User: The target is bacterial peptide deformylase.

Target sequence: MPKRSTHGHTAHTAHLGHTLRTDAPTGAPRSDTFRALSLGKVLTHPDPRLQGASVELDPCARFVVALAELLVTTMRVSPACIGLAAPQIGEPSRVFCMDVTGHRQAQSCAGLVVMVNPKIVERRGHTRMREGCLSVPDLTGNVVRAREVVVEGYEPGTGKLLRVEADAMEARCLQHEIDHLDGMLFVDRVMYPERELFARKTYA

Starting nanobody, numbered sequentially along the chain: QVQLVESGGGLVRTGGSLRLSCAASGSIFDAGHFKWYRQAPGLQREWIATIFGPDLTLYASSVEGRFTGSRENEETVYLYLNNLEPEDTAVYYCEVIDLIENESYWGQGTQVTVSS

Folding the sequences together gives this model.
Amino acid sequence: MPKRSTHGHTAHTAHLGHTLRTDAPTGAPRSDTFRALSLGKVLTHPDPRLQGASVELDPCARFVVALAELLVTTMRVSPACIGLAAPQIGEPSRVFCMDVTGHRQAQSCAGLVVMVNPKIVERRGHTRMREGCLSVPDLTGNVVRAREVVVEGYEPGTGKLLRVEADAMEARCLQHEIDHLDGMLFVDRVMYPERELFARKTYA
Amino acid sequence: QVQLVESGGGLVRTGGSLRLSCAASGSIFDAGHFKWYRQAPGLQREWIATIFGPDLTLYASSVEGRFTGSRENEETVYLYLNNLEPEDTAVYYCEVIDLIENESYWGQGTQVTVSS
Repeated sequence: MPKRSTHGHTAHTAHLGHTLRTDAPTGAPRSDTFRALSLGKVLTHPDPRLQGASVELDPCARFVVALAELLVTTMRVSPACIGLAAPQIGEPSRVFCMDVTGHRQAQSCAGLVVMVNPKIVERRGHTRMREGCLSVPDLTGNVVRAREVVVEGYEPGTGKLLRVEADAMEARCLQHEIDHLDGMLFVDRVMYPERELFARKTYA
Repeated sequence: QVQLVESGGGLVRTGGSLRLSCAASGSIFDAGHFKWYRQAPGLQREWIATIFGPDLTLYASSVEGRFTGSRENEETVYLYLNNLEPEDTAVYYCEVIDLIENESYWGQGTQVTVSS
């Protein structure tokens, strides 16, 4: 839950990002889709693209490197954001980034993690914590996740196999971001929404 | 083990209505949530509604105001499709997410065809 240990209502900073617009510059080439953007526009519920399944990509493709850079840049400019998945910026690809460095609830910390085609290969334990998401700016909720996970995926560009063994906030963030690739928002994991799904202050 | 069966699809004229149902069998859980999707030929599957319980349903912007979800009980949900348009033609699927077992189950789909 990237916003639980910070102010949990800054999800809207992604609105500062540029969108893909074919009508903005006169005569713009089709190849400028990612070159014209320095930031992704973070989609918000109820946009149905947030709940579609994402497809695997060739980790060595140049498109994947460009997408990874876009994700990291968008994450870094979004206050309190420690993870971002490609479907959140309208790209249905199995790519995400995260970085729990400096988070007070982090124990394990691999620094910046960017993975293509990730999968959770081990899960241990359970823990409940409040989560929020840039794509669900009006709500937070208590979500049960595995306490520890092992995630494997591929490095953008090189295609090297990555393996991250994580606990605490890092494990939670990995599970949160991989859920996005499967079309799941944290609200889908709130067991008792009448008492564990909460409105945020800023929605009023 | 949960099995889901959608039903209620069919052929209907523009402006018509249908009621889809999704019935779960096998082990029943009270913490599960039902989701409705649709898939038109050649397109990606589109999320259209999440039914948490009797009092809370979330909708995609594409169907808000026309479609209504309801939960009859822990095993059965409905999706009421009103003011149907040819663009609503698709196979409609339900999914249930078993949060205790961390599993997702899908039905086989039910075809909705809207003629002009």

Advisor: All structures and binding outcomes here are computational predictions, and none has been measured.

User: Does the nanobody variant P54S outperform the starting design at binding?

Advisor: No, it is predicted to underperform by a wide margin. P54 in CDR2 has no steady contact with the target, yet serine leaves the nanobody without a reliable pose. Contacts do not explain this, though proline's rigidity may help shape the loop. The starting design remains the parent.

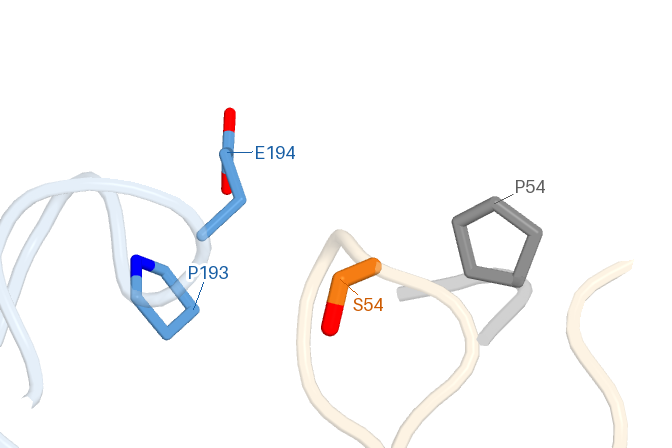
P54S overlaid on the parent's pose near target P193 and E194, with the old side chain gray, the new one orange and target residues blue. In every panel, a dashed line is a polar contact in that particular model; a bond that most other predictions lack is treated as absent in the text.

User: How would you categorise L99M: affinity-enhancing, affinity-reducing or affinity-neutral?

Advisor: Affinity-reducing, by prediction. L99 in CDR3 rests against the target's R189 and M191, whereas the methionine variant cannot be placed with confidence. Both side chains are hydrophobic, so leucine's compact, branched shape may be what matters. The parent keeps L99.

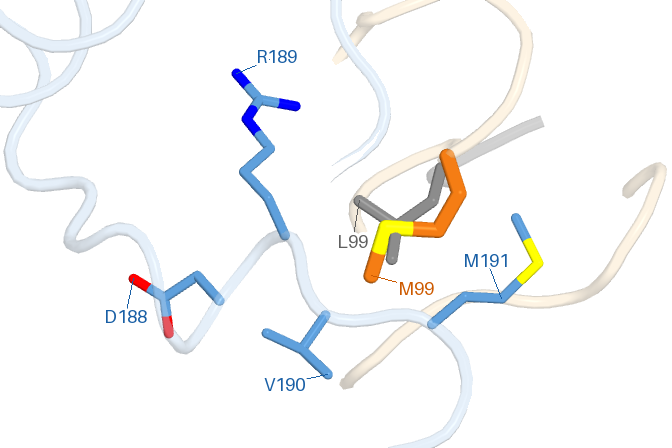
L99M beside target D188, R189, V190 and M191.

User: What do L56I and N102G together do to binding?

Advisor: They are predicted to impair it. L56 in CDR2 only grazes the target's P193 and L197, while N102 in CDR3 hydrogen-bonds to its R189. The variant has no dependable pose. Glycine cannot make that side-chain bond, but isoleucine's different branching could also contribute. Neither replacement is kept.

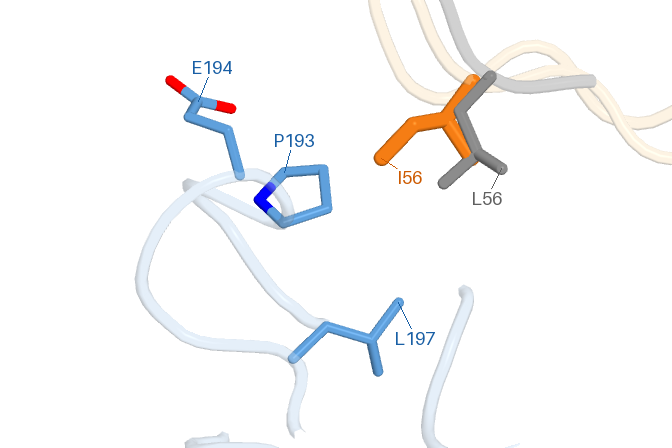
L56I near target P193, E194 and L197.

User: Does the variant with L56F and N102K outperform the parent?

Advisor: No, its predicted binding is far weaker, and its placement is uncertain. Phenylalanine adds bulk where leucine just reaches target P193 and L197. Lysine swaps a hydrogen-bond partner of target R189 for a like charge. Repulsion is plausible, but the two effects cannot be separated, and both replacements are dropped.

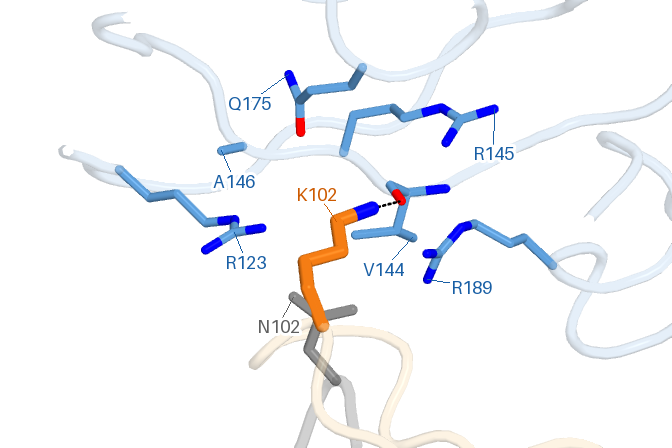
N102K with target R123, V144, R145, A146, Q175 and R189.

User: Which category does L99F fall into?

Advisor: It is strongly affinity-reducing in the predictions. Leucine's packing against target R189 and M191 gives way to a complex with no trustworthy pose. A rigid aromatic ring may fit this spot even less well than flexible methionine. L99 stays.

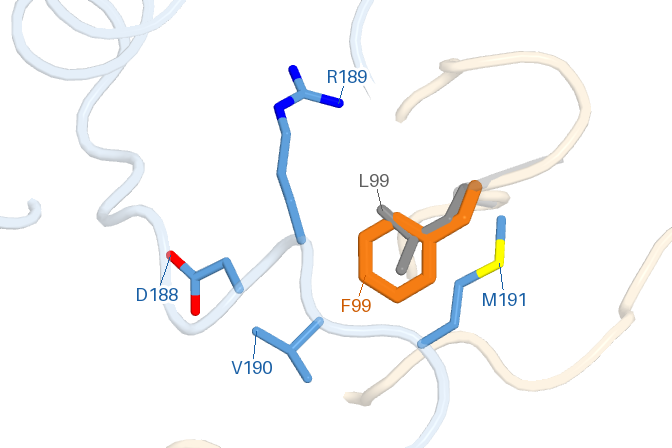
L99F overlaid on the parent's pose beside target D188, R189, V190 and M191.

User: What does T50N do to binding?

Advisor: It is expected to impair binding. T50 in CDR2 lightly brushes the target's Q51 and D188. Asparagine could in principle hydrogen-bond to either, but no convincing pose emerges. Threonine's small size and hydroxyl may suit this position better, so the parent is unchanged.

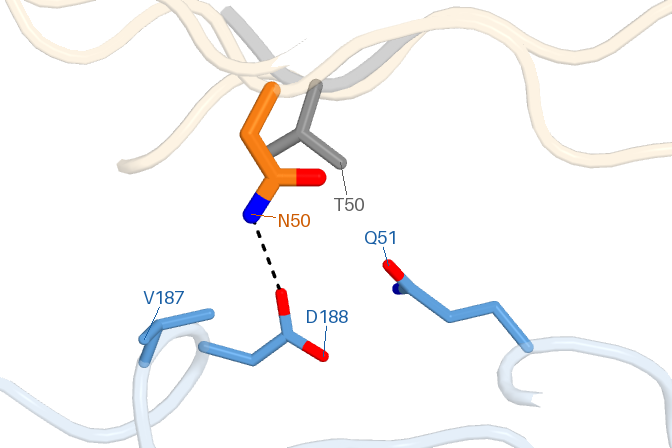
T50N near target Q51, V187 and D188.

User: Does T50N combined with L58I outperform the parent?

Advisor: No, the pair is predicted to underperform. L58 in CDR2 leans on the target's H45, and T50 skims its Q51 and D188, but the variant has no clear placement. Since T50N is unfavorable alone, this says little about isoleucine except that it offers no rescue. Neither is retained.

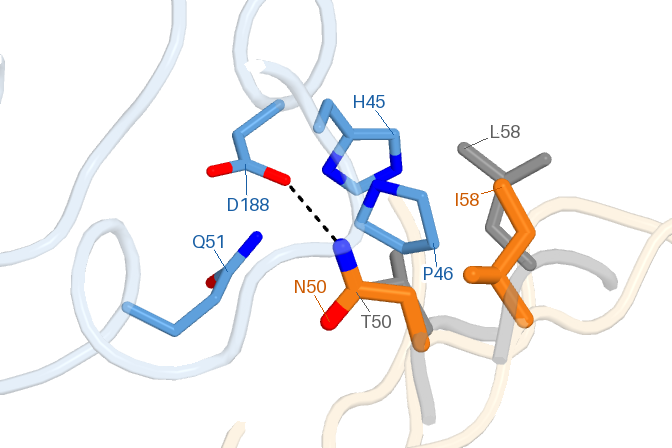
L58I and T50N with target H45, P46, Q51 and D188.

User: How would you categorise L58D together with L99W?

Advisor: Strongly affinity-reducing, as modelled, with no reliable pose. Aspartate puts a short, charged group where leucine packs against target H45, and tryptophan puts a large double ring where leucine meets target R189 and M191. Either could disrupt the fit. The parent keeps both leucines.

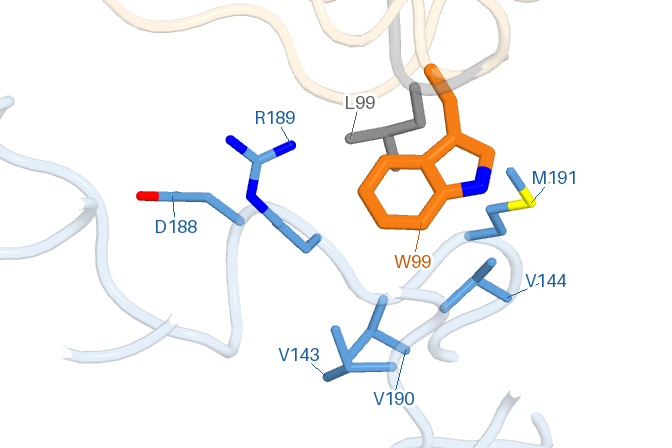
L99W overlaid on the parent's pose with target V143, V144, D188, R189, V190 and M191.

User: What does L58F do to binding?

Advisor: It greatly enhances predicted binding. Leucine packs against only the target's H45, while phenylalanine keeps that contact and reaches L139 and V187 as well. The nanobody's framework residue W47 also gains a contact with target P46. The larger nonpolar ring appears to cover a hydrophobic patch that leucine leaves unused. This variant becomes the parent.

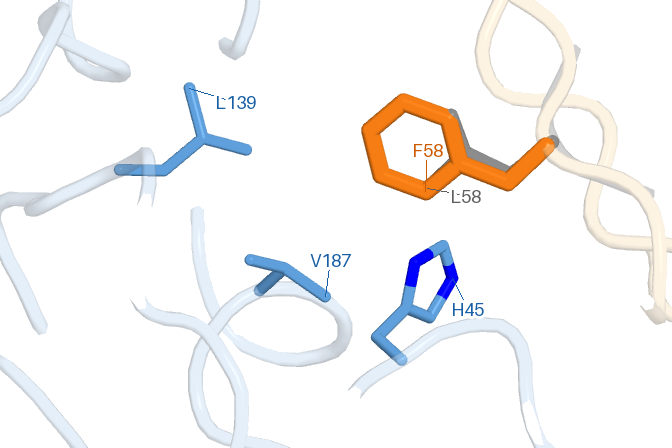
L58F with target H45, L139 and V187.

User: Does S104R outperform this parent?

Advisor: Yes, it is predicted to outperform it. S104 in CDR3 makes no lasting contact, but arginine hydrogen-bonds to the backbone of target D182 and lies against M184. Its length lets it offer both a polar tip and a packing surface. These gains seem to outweigh a lost backbone hydrogen bond between nanobody S61 and target P46. R104 joins F58 in the parent.

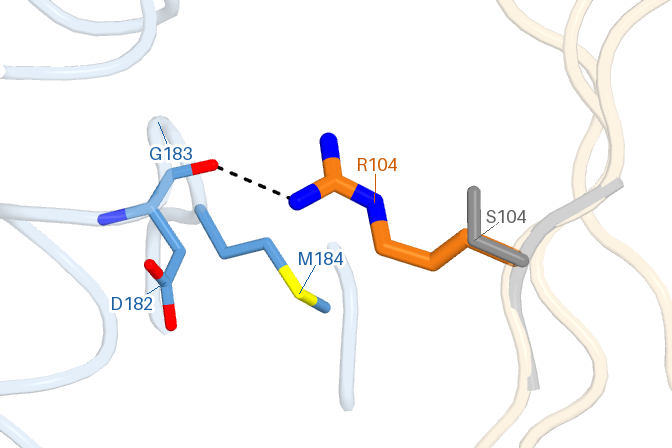
S104R with target D182, G183 and M184.

User: Which category fits F58Y?

Advisor: Affinity-reducing, according to the prediction. Tyrosine still touches target H45 but loses phenylalanine's contacts with L139 and V187. Its hydroxyl is probably unwelcome against those nonpolar side chains, which suggests that an aromatic ring alone is not enough. F58 is retained.

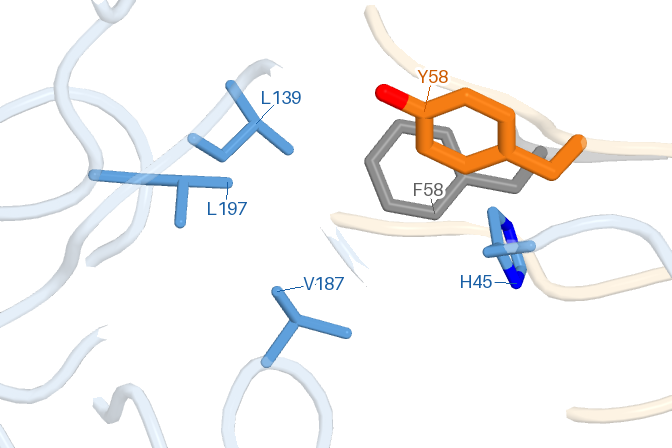
F58Y with target H45, L139, V187 and L197.

User: What do G32S and N102D together do to binding?

Advisor: They enhance it in the model. Position 32 in CDR1 has no steady target contact as either glycine or serine. At 102, aspartate turns the hydrogen bond with target R189 into a salt bridge, and nanobody I100 now packs against target M191. Charge pairing is the likelier explanation, though no variant isolates it and serine could influence the loop's shape. Both replacements enter the parent.

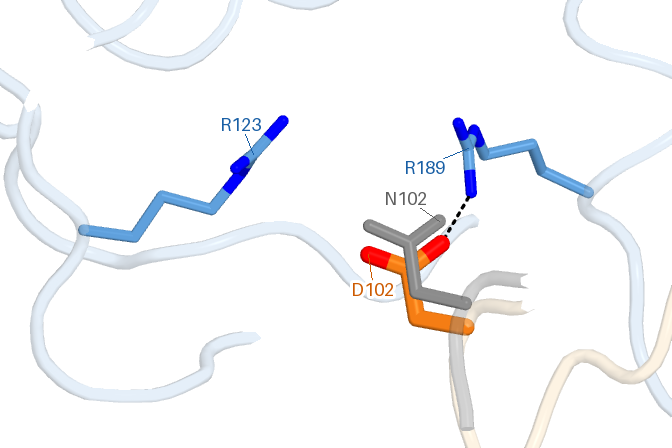
N102D with target R123 and R189.

User: Does the variant with D30R and H33P outperform the parent?

Advisor: No, it is computed to underperform. Position 30 in CDR1 makes no consistent contact before or after. Nearby H33 packs against target D188 and P193 and hydrogen-bonds to the backbone of V190, while proline, which cannot donate a hydrogen bond, keeps only the D188 contact. Nanobody K35, E46 and I100 also lose their packing against target D188, P48 and M191, respectively. The contacts point to H33P, but D30R may contribute. Both are discarded.

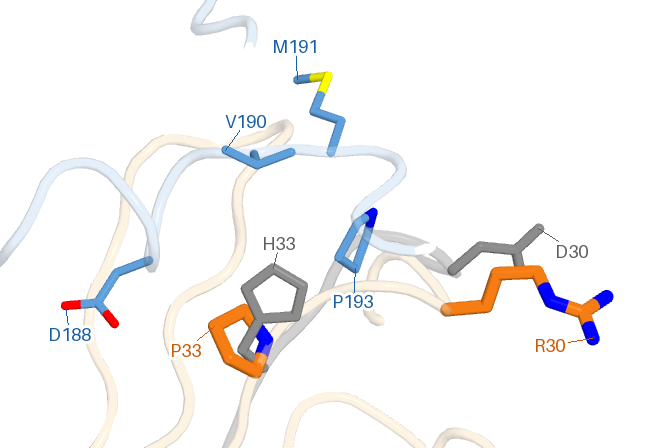
H33P and D30R with target D188, V190, M191 and P193.

User: How would you categorise K35E together with F58L?

Advisor: Strongly affinity-reducing by prediction. K35, at the end of CDR1, hydrogen-bonds to target Q51 and the backbone of G183, and it both packs against D188 and forms a salt bridge with it. Glutamate would face that aspartate with a like charge. F58L also reverses the replacement that reaches target L139 and V187. The variant has no credible pose, and the share due to each change is unknown. The parent stands.

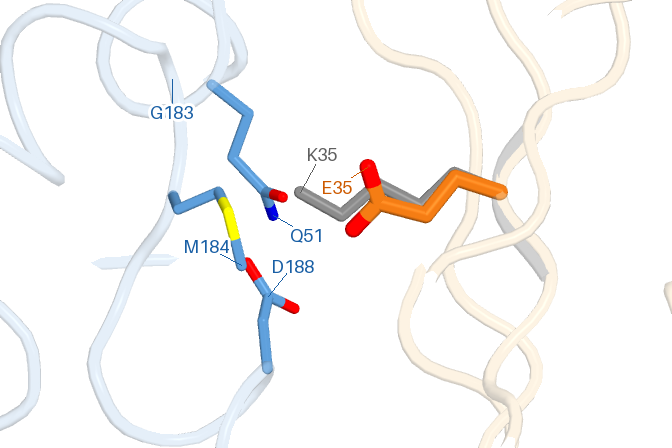
K35E overlaid on the parent's pose with target Q51, G183, M184 and D188.

User: What does L99Y do to binding?

Advisor: It severely impairs predicted binding. Tyrosine keeps leucine's contact with target R189 but loses M191, and neighbouring nanobody residue I100 loses M191 too. A new salt bridge from nanobody D102 to target R123 does not compensate. Together with the methionine and phenylalanine results, this suggests that the site favors leucine's particular shape. L99 remains.

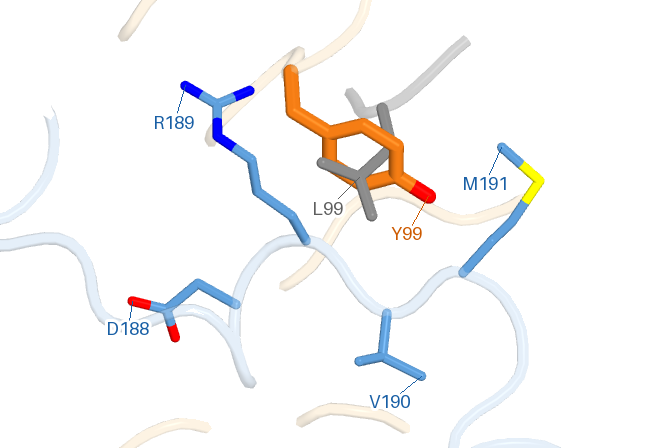
L99Y beside target D188, R189, V190 and M191.

User: Does T50I outperform the parent?

Advisor: No, it is predicted to fall far short. Threonine lightly touches target Q51 and D188, and isoleucine grazes only D188. Elsewhere, nanobody K35, F58 and I100 lose their packing against target D188, V187 and M191, respectively. A larger nonpolar group may disturb these polar surroundings. Since polar asparagine also fares worse, size as well as polarity probably matters. T50 is kept.

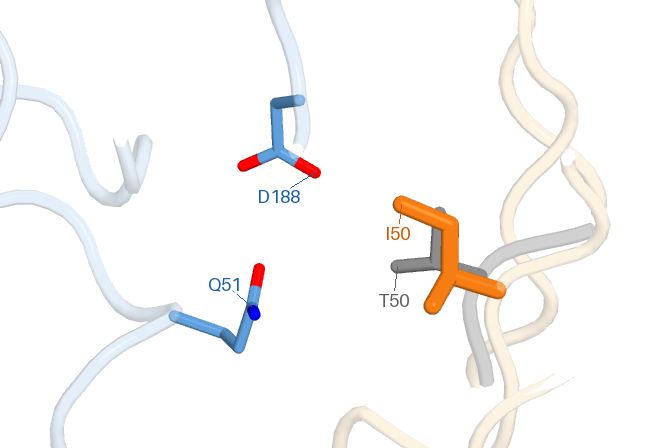
T50I near target Q51 and D188.

User: Which design is best overall?

Advisor: The parent carrying G32S, L58F, N102D and S104R. It has a confidently modelled interface and is predicted to bind far better than the starting design.

Its sequence: QVQLVESGGGLVRTGGSLRLSCAASGSIFDASHFKWYRQAPGLQREWIATIFGPDLTFYASSVEGRFTGSRENEETVYLYLNNLEPEDTAVYYCEVIDLIEDERYWGQGTQVTVSS

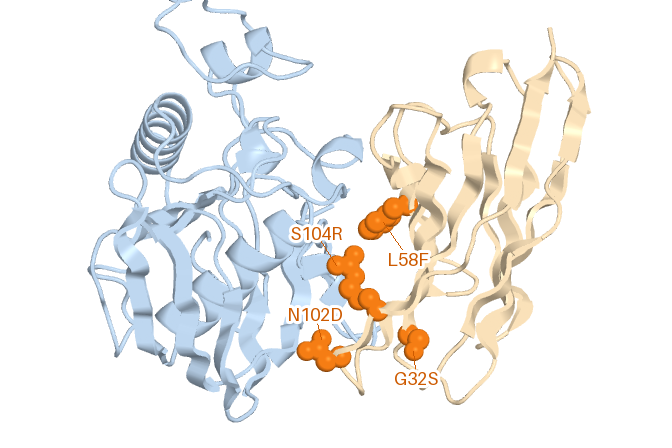
The final complex, with the target pale blue, the nanobody pale orange and side chains that differ from the start as orange spheres.

User: What does this target want from a binder?

Advisor: The predictions favor shape-matched hydrophobic packing combined with complementary charges. The nanobody needs a nonpolar ring at 58, where phenylalanine covers target H45, L139 and V187, and leucine at 99 against target R189 and M191. A long hydrogen-bond donor, R104, reaches the backbone of target D182 and packs against M184. Positive K35 pairs with target D188, negative D102 pairs with target R189, and H33 bonds to the backbone of target V190, although these three positions are varied only alongside others.

Further support comes from positions that are never varied. Nanobody W47 covers target H45, P46, P48 and Q51, and nanobody F52 meets target V187 and P193. The nanobody's I97 rests on target M184, and its A31 and I100 on target M191.

The predictions argue against methionine or aromatic rings at nanobody position 99, tyrosine at 58 and larger side chains at 50, and more tentatively against proline at 33 or like charges facing target D188 and R189. They also favor keeping the nanobody's T50 and P54, even though these make little or no direct contact.